# Nanobody substitutions against a DUF6922 domain-containing protein

Target, a DUF6922 domain-containing protein from Bacteroidota: MNDKNISPKDFSPHLFWDVDVATLDFEKHKIFVIRRVMEYGKLNDWHLLKSRFSMDEIKEAIISARSMDPKVVSFMSLLTNVPKESFRCYTNQQSTPTFYGY

Starting nanobody, numbered sequentially along the chain: QVQLQESGGGLVQAGGSLRLSCAVSGIDIEDYWLYWYRQAPGKQRELVAIITPYGGAAYADSAKGRFTISRDNTKNTVYLQMDNLKPEDTAVYYCNAGLGSLNYWGQGTQVTVSS

All structures, and all judgments of whether a substitution strengthened, weakened or preserved binding, were computed rather than measured.

## The CDR loops around target Met38, Lys42 and Lys71

Predicted binding deteriorated after Y54F. In the starting design, binder Tyr54 in CDR2 hydrogen-bonded to the backbone of target Met38 and lay against Met38, Gly41, Lys42 and Trp46. Phenylalanine lacks the hydroxyl for that bond, which may have mattered in this background, but the mutant could not be placed reliably on the target. The starting design remained the template.

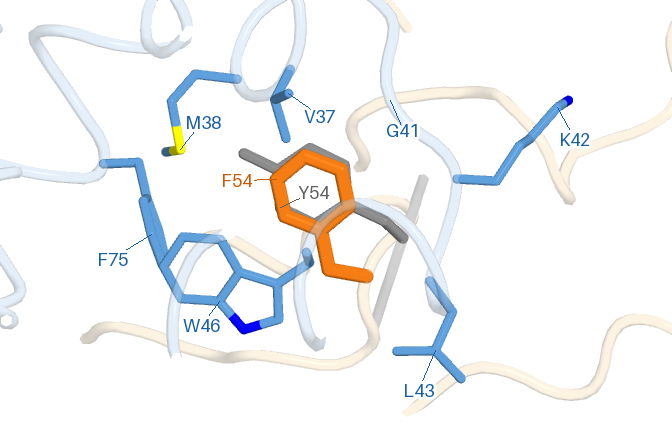
Y54F, with the old side chain in gray, the new one in orange and target residues, including Met38, Lys42 and Trp46, in blue. Throughout, dashed lines are the polar contacts of just the one model drawn; the text goes by what most predictions agree on, which may be fewer bonds.

Y35L/G100R left the nanobody a stronger predicted binder. Binder Tyr35 (CDR1) and Gly100 (CDR3) had only grazed target Lys71. Leu35 made no lasting contact, whereas Arg100 lay against target Tyr40 and hydrogen-bonded through its own backbone to Lys71. Binder Tyr54 also traded target Gly41 and Lys42 for Leu43. Arginine's long reach plausibly helped, but neither substitution was tested alone. This mutant became the template.

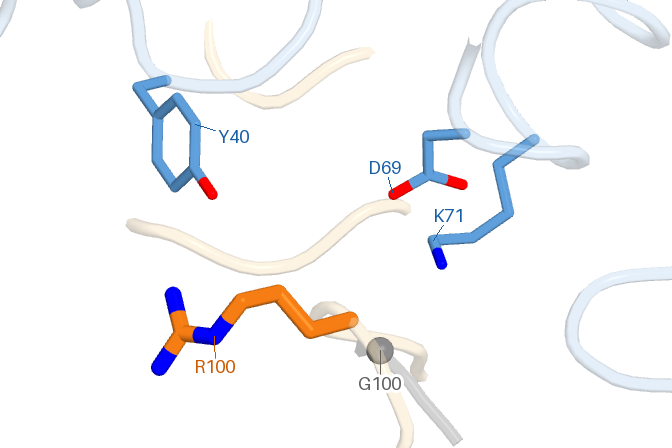
G100R beside target Tyr40, Asp69 and Lys71.

On the new template, Y54F yielded a binder expected to grip the target about as firmly. Here binder Tyr54 had no hydrogen bond to lose, and either ring rested on target Met38, Leu43 and Trp46, suggesting that the ring sufficed. The template kept tyrosine.

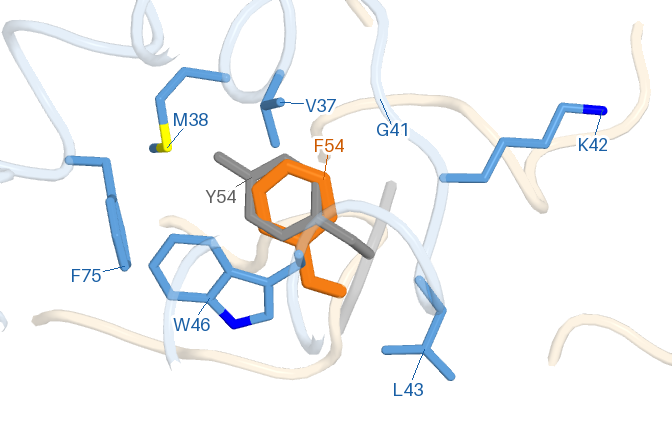
Y54F among target residues including Met38, Leu43 and Trp46.

D31T was computed to be a neutral change and was not kept. Binder Asp31 in CDR1 had formed a salt bridge with target Lys42, while threonine found no regular partner. Surface ion pairs compete with water, so this one may have contributed little.

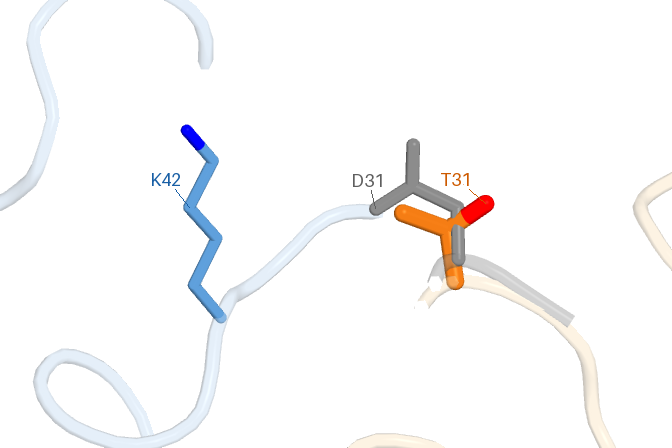
D31T near target Lys42.

Modelled binding deteriorated sharply after W33D, and the mutant was dropped. Binder Trp33 in CDR1 had covered target Lys71, Val72 and Phe75, and with aspartate no dependable binding mode emerged. A short, charged side chain probably could not replace a broad ring on this largely nonpolar helical surface.

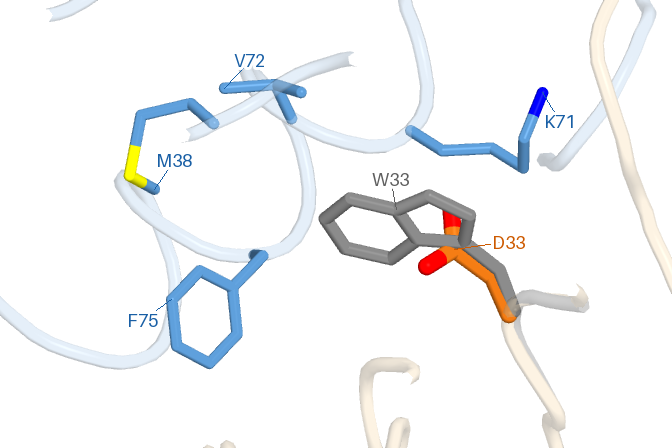
W33D laid onto the template's pose, with target Met38, Lys71, Val72 and Phe75.

P53T/Y59W left the nanobody an equally good binder by prediction, so the template stood. In CDR2, Pro53 had made no lasting contact and Thr53 just brushed target Gly41, while either ring at position 59 only skimmed target Leu78. Binder Tyr54 exchanged target Leu43 for Lys42, and binder Asp31 lost its salt bridge, at no evident net cost.

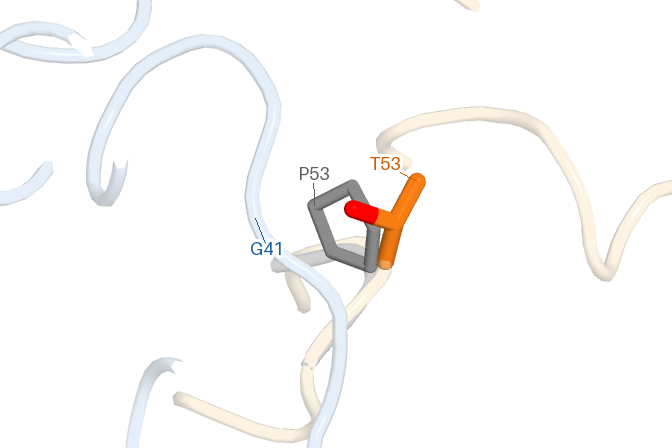
P53T next to target Gly41.

D31F yielded a binder predicted to hold the target about as firmly as the template did, and it was not adopted. The salt bridge to target Lys42 disappeared and the ring gained no steady contact, again suggesting that the ion pair was dispensable.

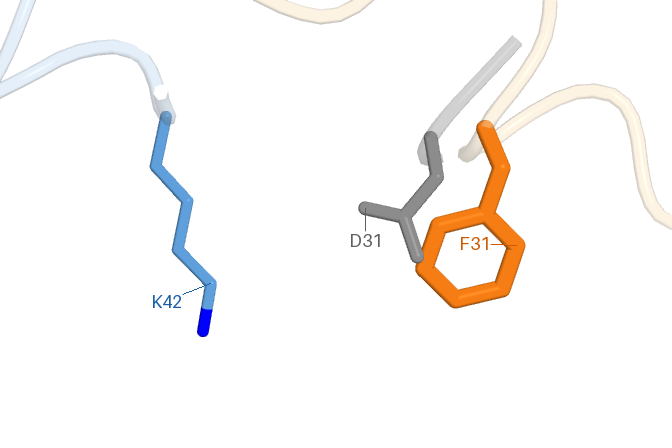
D31F near target Lys42.

## CDR2 along the target's Phe75 helix

A58P was a predicted setback and was discarded. Binder Ala58 sat against target Phe75, Leu78 and Leu79, and proline touched the same residues, so the contacts did not explain the loss. Proline restricts the backbone and removes an amide hydrogen, which may have strained this end of CDR2.

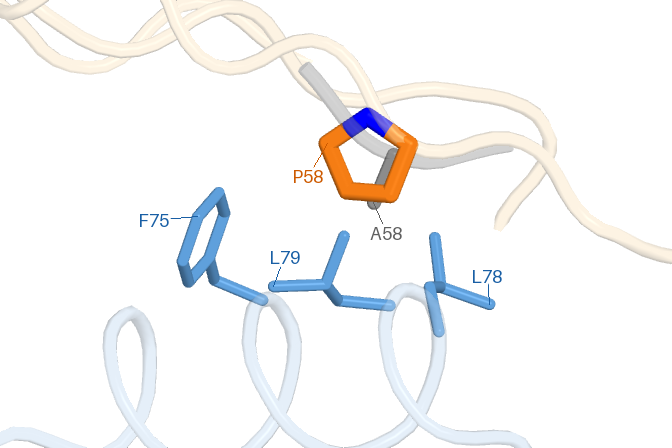
A58P facing target Phe75, Leu78 and Leu79.

Computed binding deteriorated after E30R/T52W, leaving the template unchanged. Binder position 30 had no regular target contact with either side chain. Thr52 had rested on target Phe75, but Trp52 reached Met38 and Trp46 instead. Binder Tyr54 picked up target Lys42, and binder Asp31 lost its salt bridge. The bulky indole may have crowded CDR2, although the charge reversal at position 30 could also have contributed.

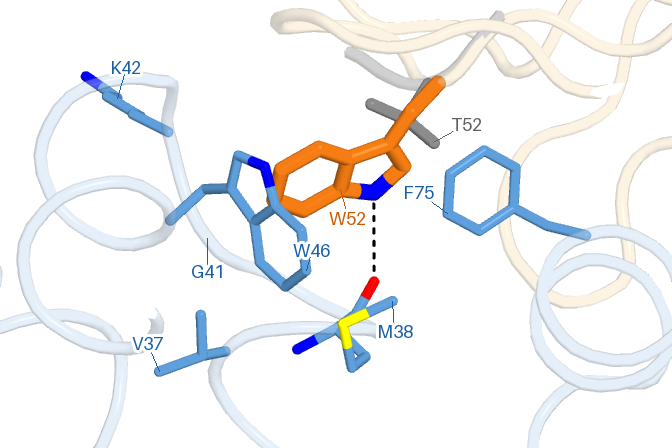
T52W among target residues including Met38, Trp46 and Phe75.

T52D left the nanobody a far weaker predicted binder and was rejected. Whereas binder Thr52 had touched target Phe75, the mutant gave no trustworthy pose. Burying a carboxylate beside an aromatic ring would strip away its water without supplying a countercharge, a likely reason for the loss.

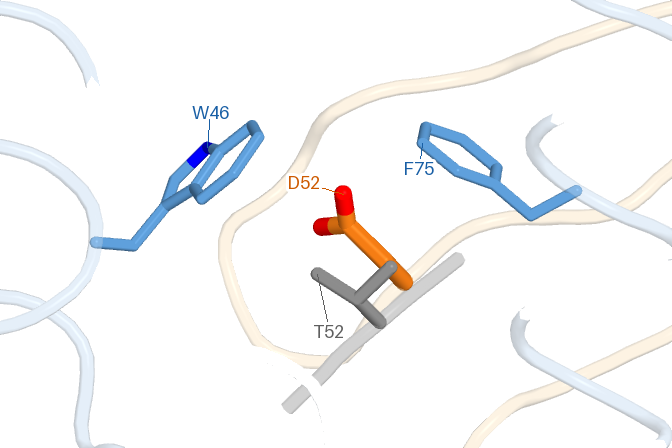
T52D with target Trp46 and Phe75.

T52A yielded a binder modelled to grip the target more firmly, and it became the template. Alanine gave up threonine's contact with target Phe75, while binder Asn96 in CDR3 gained a hydrogen bond to target Lys71. The local contacts did not account for the gain. Taken with the tryptophan and aspartate mutants, it suggested that a small, uncharged residue at position 52 let the surrounding interface settle better.

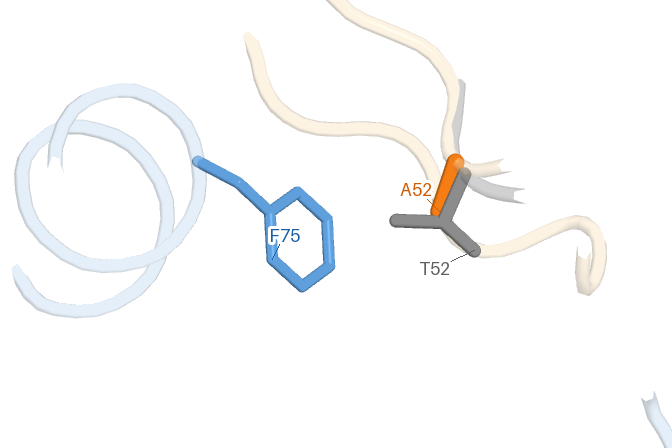
T52A beside target Phe75.

Y59F was a neutral change by prediction and was not carried forward. Binder position 59 only brushed target Leu78 with either ring, so the hydroxyl appeared to add little.

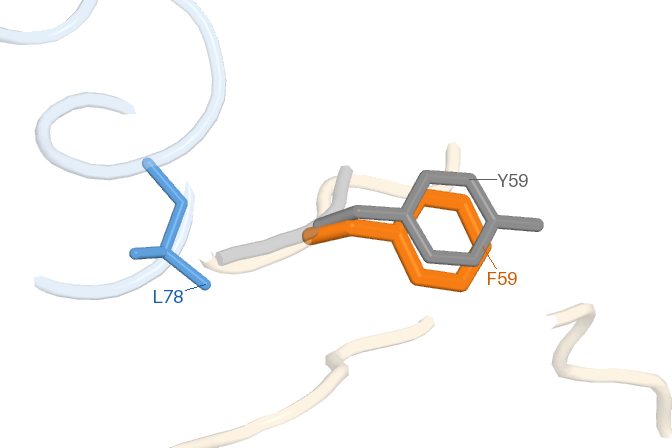
Y59F near target Leu78.

## The CDR1 edge and CDR3

Predicted binding remained comparable after D31T was repeated on the Ala52 template. As before, threonine gave up the salt bridge to target Lys42 and made nothing in its place. The template retained Asp31.

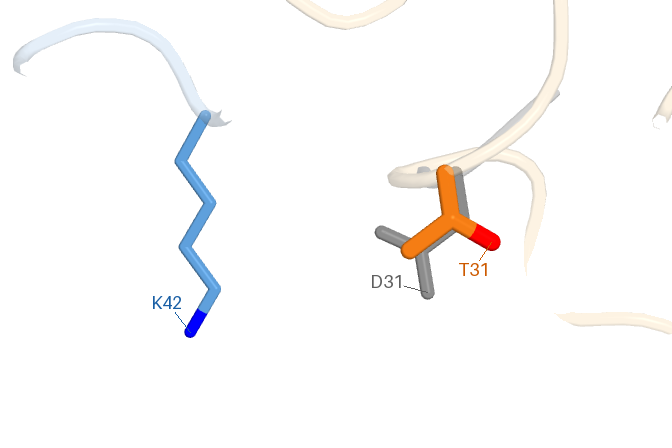
D31T with target Lys42.

R100I left the nanobody a weaker binder in the model and was set aside. Like arginine, binder Ile100 lay against target Tyr40, and its backbone also hydrogen-bonded to target Asp69. Binder Ile50 gained contact with target Lys71, but binder Asn96 lost its hydrogen bond to that lysine. The lost bond may have mattered, as may the removal of a positive charge near the target's acidic Glu39 and Asp69.

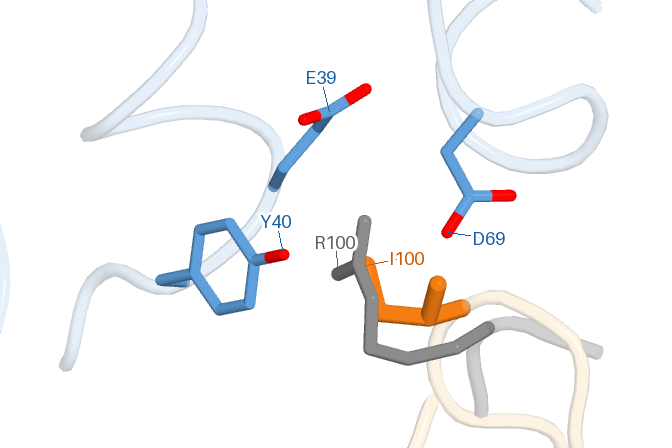
R100I among target Glu39, Tyr40 and Asp69.

D28T yielded a binder expected to hold on about as firmly as the template, which stayed in place. Neither aspartate nor threonine at this CDR1 position engaged the target consistently, in keeping with a site outside the interface.

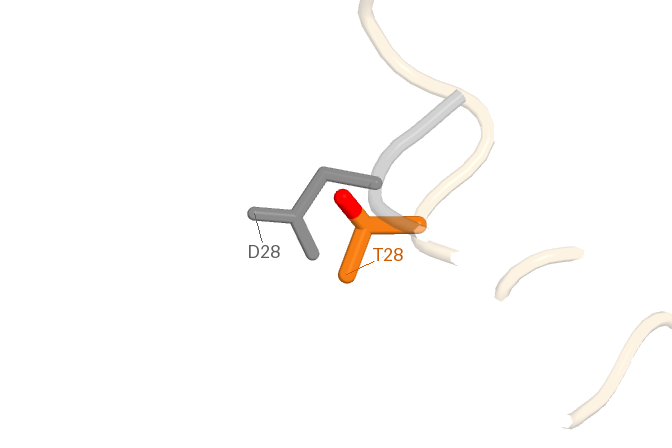
D28T, with no target residue close enough to be drawn.

## The surface between target Met38, Trp46 and Phe75

Y54F/G56V was a predicted improvement and became the template. Binder Tyr54 had by now regained its hydrogen bond to the backbone of target Met38. Phe54 lost that bond but stayed against target Lys42, Leu43 and Trp46. Binder Gly56 had scarcely reached target Phe75, whereas Val56 nestled against both Trp46 and Phe75. Since Y54F alone had never helped, valine's added nonpolar surface was a plausible explanation, though G56V was not tested separately.

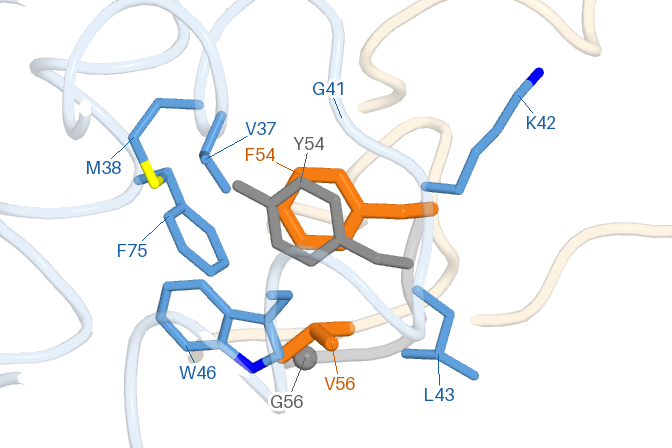
Y54F/G56V with target residues including Met38, Lys42, Leu43, Trp46 and Phe75.

Modelled binding deteriorated after L35I/Y59S, and neither substitution was kept. Binder Leu35 now rested on target Lys71, as did Ile35, and Ser59 skimmed target Leu78 as tyrosine had. Elsewhere, binder Phe54 gained target Met38, but binder Leu47 left target Leu78. Hydrogen bonds were also lost from binder Asn96 to target Lys71 and from the binder's Arg100 backbone to target Asp69. Altered branching at 35 or the missing ring at 59 may have unsettled the binding face.

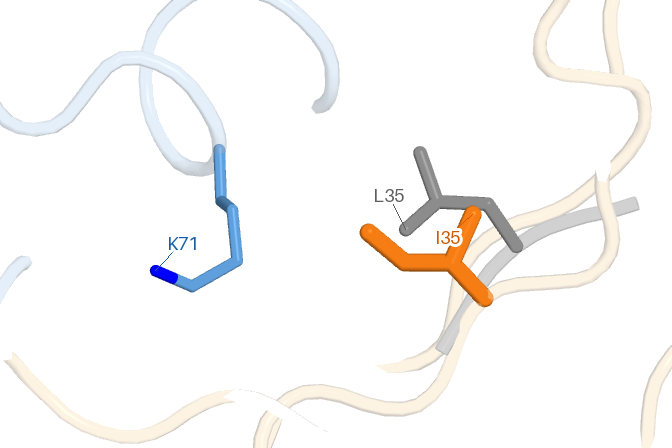
L35I beside target Lys71.

W33Y left the nanobody a stronger predicted binder and was carried forward. Binder Tyr33 preserved tryptophan's contacts with target Lys71, Val72 and Phe75, and it also touched Met38 and hydrogen-bonded to its backbone. Binder Ala52, Phe54 and Leu99 gained target Phe75, Met38 and Glu39 respectively, while Phe54 released target Leu43. Tyrosine seemed to suit this site by pairing a ring for the nonpolar surface with a hydroxyl for the nearby backbone.

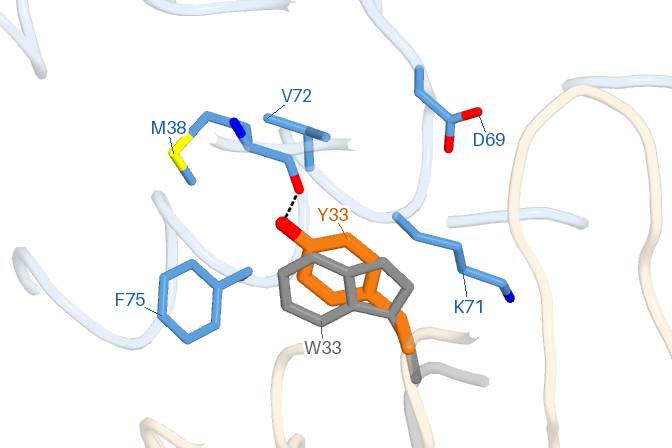
W33Y among target Met38, Asp69, Lys71, Val72 and Phe75.

Y33L/A57L yielded a binder predicted to grip the target far less firmly than the template, and it was discarded. Binder Leu33 still met target Lys71, Val72 and Phe75 but lost both the packing and the hydrogen bond with Met38. Binder Ala57 had grazed target Phe75 and Leu79, and Leu57 grazed only Leu79. The pose shifted: binder Asp31 touched target Lys42 and bonded to the Leu43 backbone, and binder Ile50 reached target Leu78. Meanwhile, binder Tyr37 stopped packing against target Tyr102, and binder Phe54 left target Met38 and Lys42. Losing the ring and hydroxyl at 33 was a plausible cause, but added bulk at 57 could not be excluded.

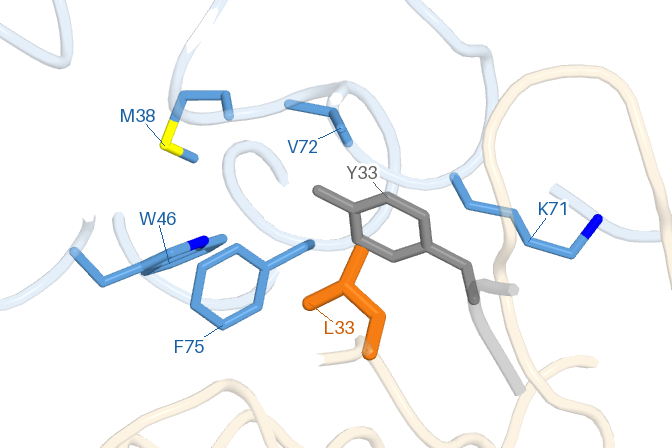
Y33L with target Met38, Trp46, Lys71, Val72 and Phe75.

## The whole interface

The best design carried W33Y/Y35L/T52A/Y54F/G56V/G100R. It had a confidently modelled interface and was predicted to bind far better than the starting nanobody.

Final sequence: QVQLQESGGGLVQAGGSLRLSCAVSGIDIEDYYLLWYRQAPGKQRELVAIIAPFGVAAYADSAKGRFTISRDNTKNTVYLQMDNLKPEDTAVYYCNAGLRSLNYWGQGTQVTVSS

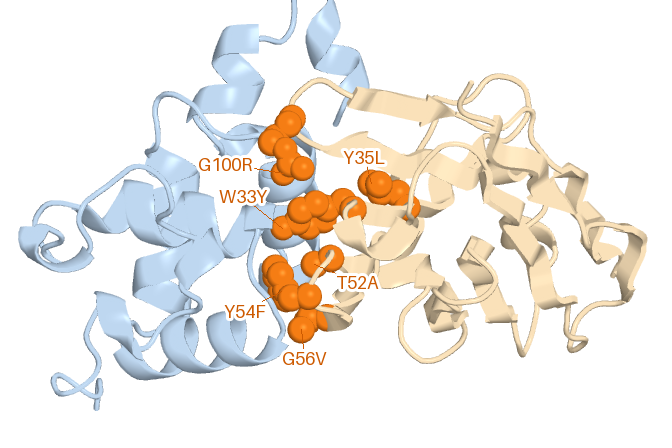
The final complex, with the target in pale blue, the binder in pale orange and side chains that differ from the start as orange spheres.

The predictions favored a binder that covered the target's nonpolar surface around Met38, Trp46 and Phe75. Binder position 33 did best with an aromatic ring, especially tyrosine, which also bonded to the target's Met38 backbone. In CDR2, the preferred combination was a small alanine at 52, a ring at 54, valine at 56 (introduced with Phe54) and alanine at 58. Binder Ile50 and framework Leu47 extended this cover to target Ser74 and Leu78, while framework Tyr37 packed against target Tyr102 and bonded to its backbone.

In CDR3, the predictions favored polar partners. Binder Arg100 ended up against target Tyr40, with a salt bridge to Glu39 and hydrogen bonds involving Glu39 and Asp69, and binder Leu99 lay against both acidic residues. Binder Asn96 and Asn103 hydrogen-bonded to target Lys71, which also touched binder Leu35.

The models argued against aspartate at binder position 33 or 52 most strongly, and also against proline at 58 and isoleucine at 100. E30R/T52W, L35I/Y59S and especially Y33L/A57L were unfavorable as pairs. The substitutions tried at 28, 31 and 53, and exchanges of one ring for another at 59, made little predicted difference.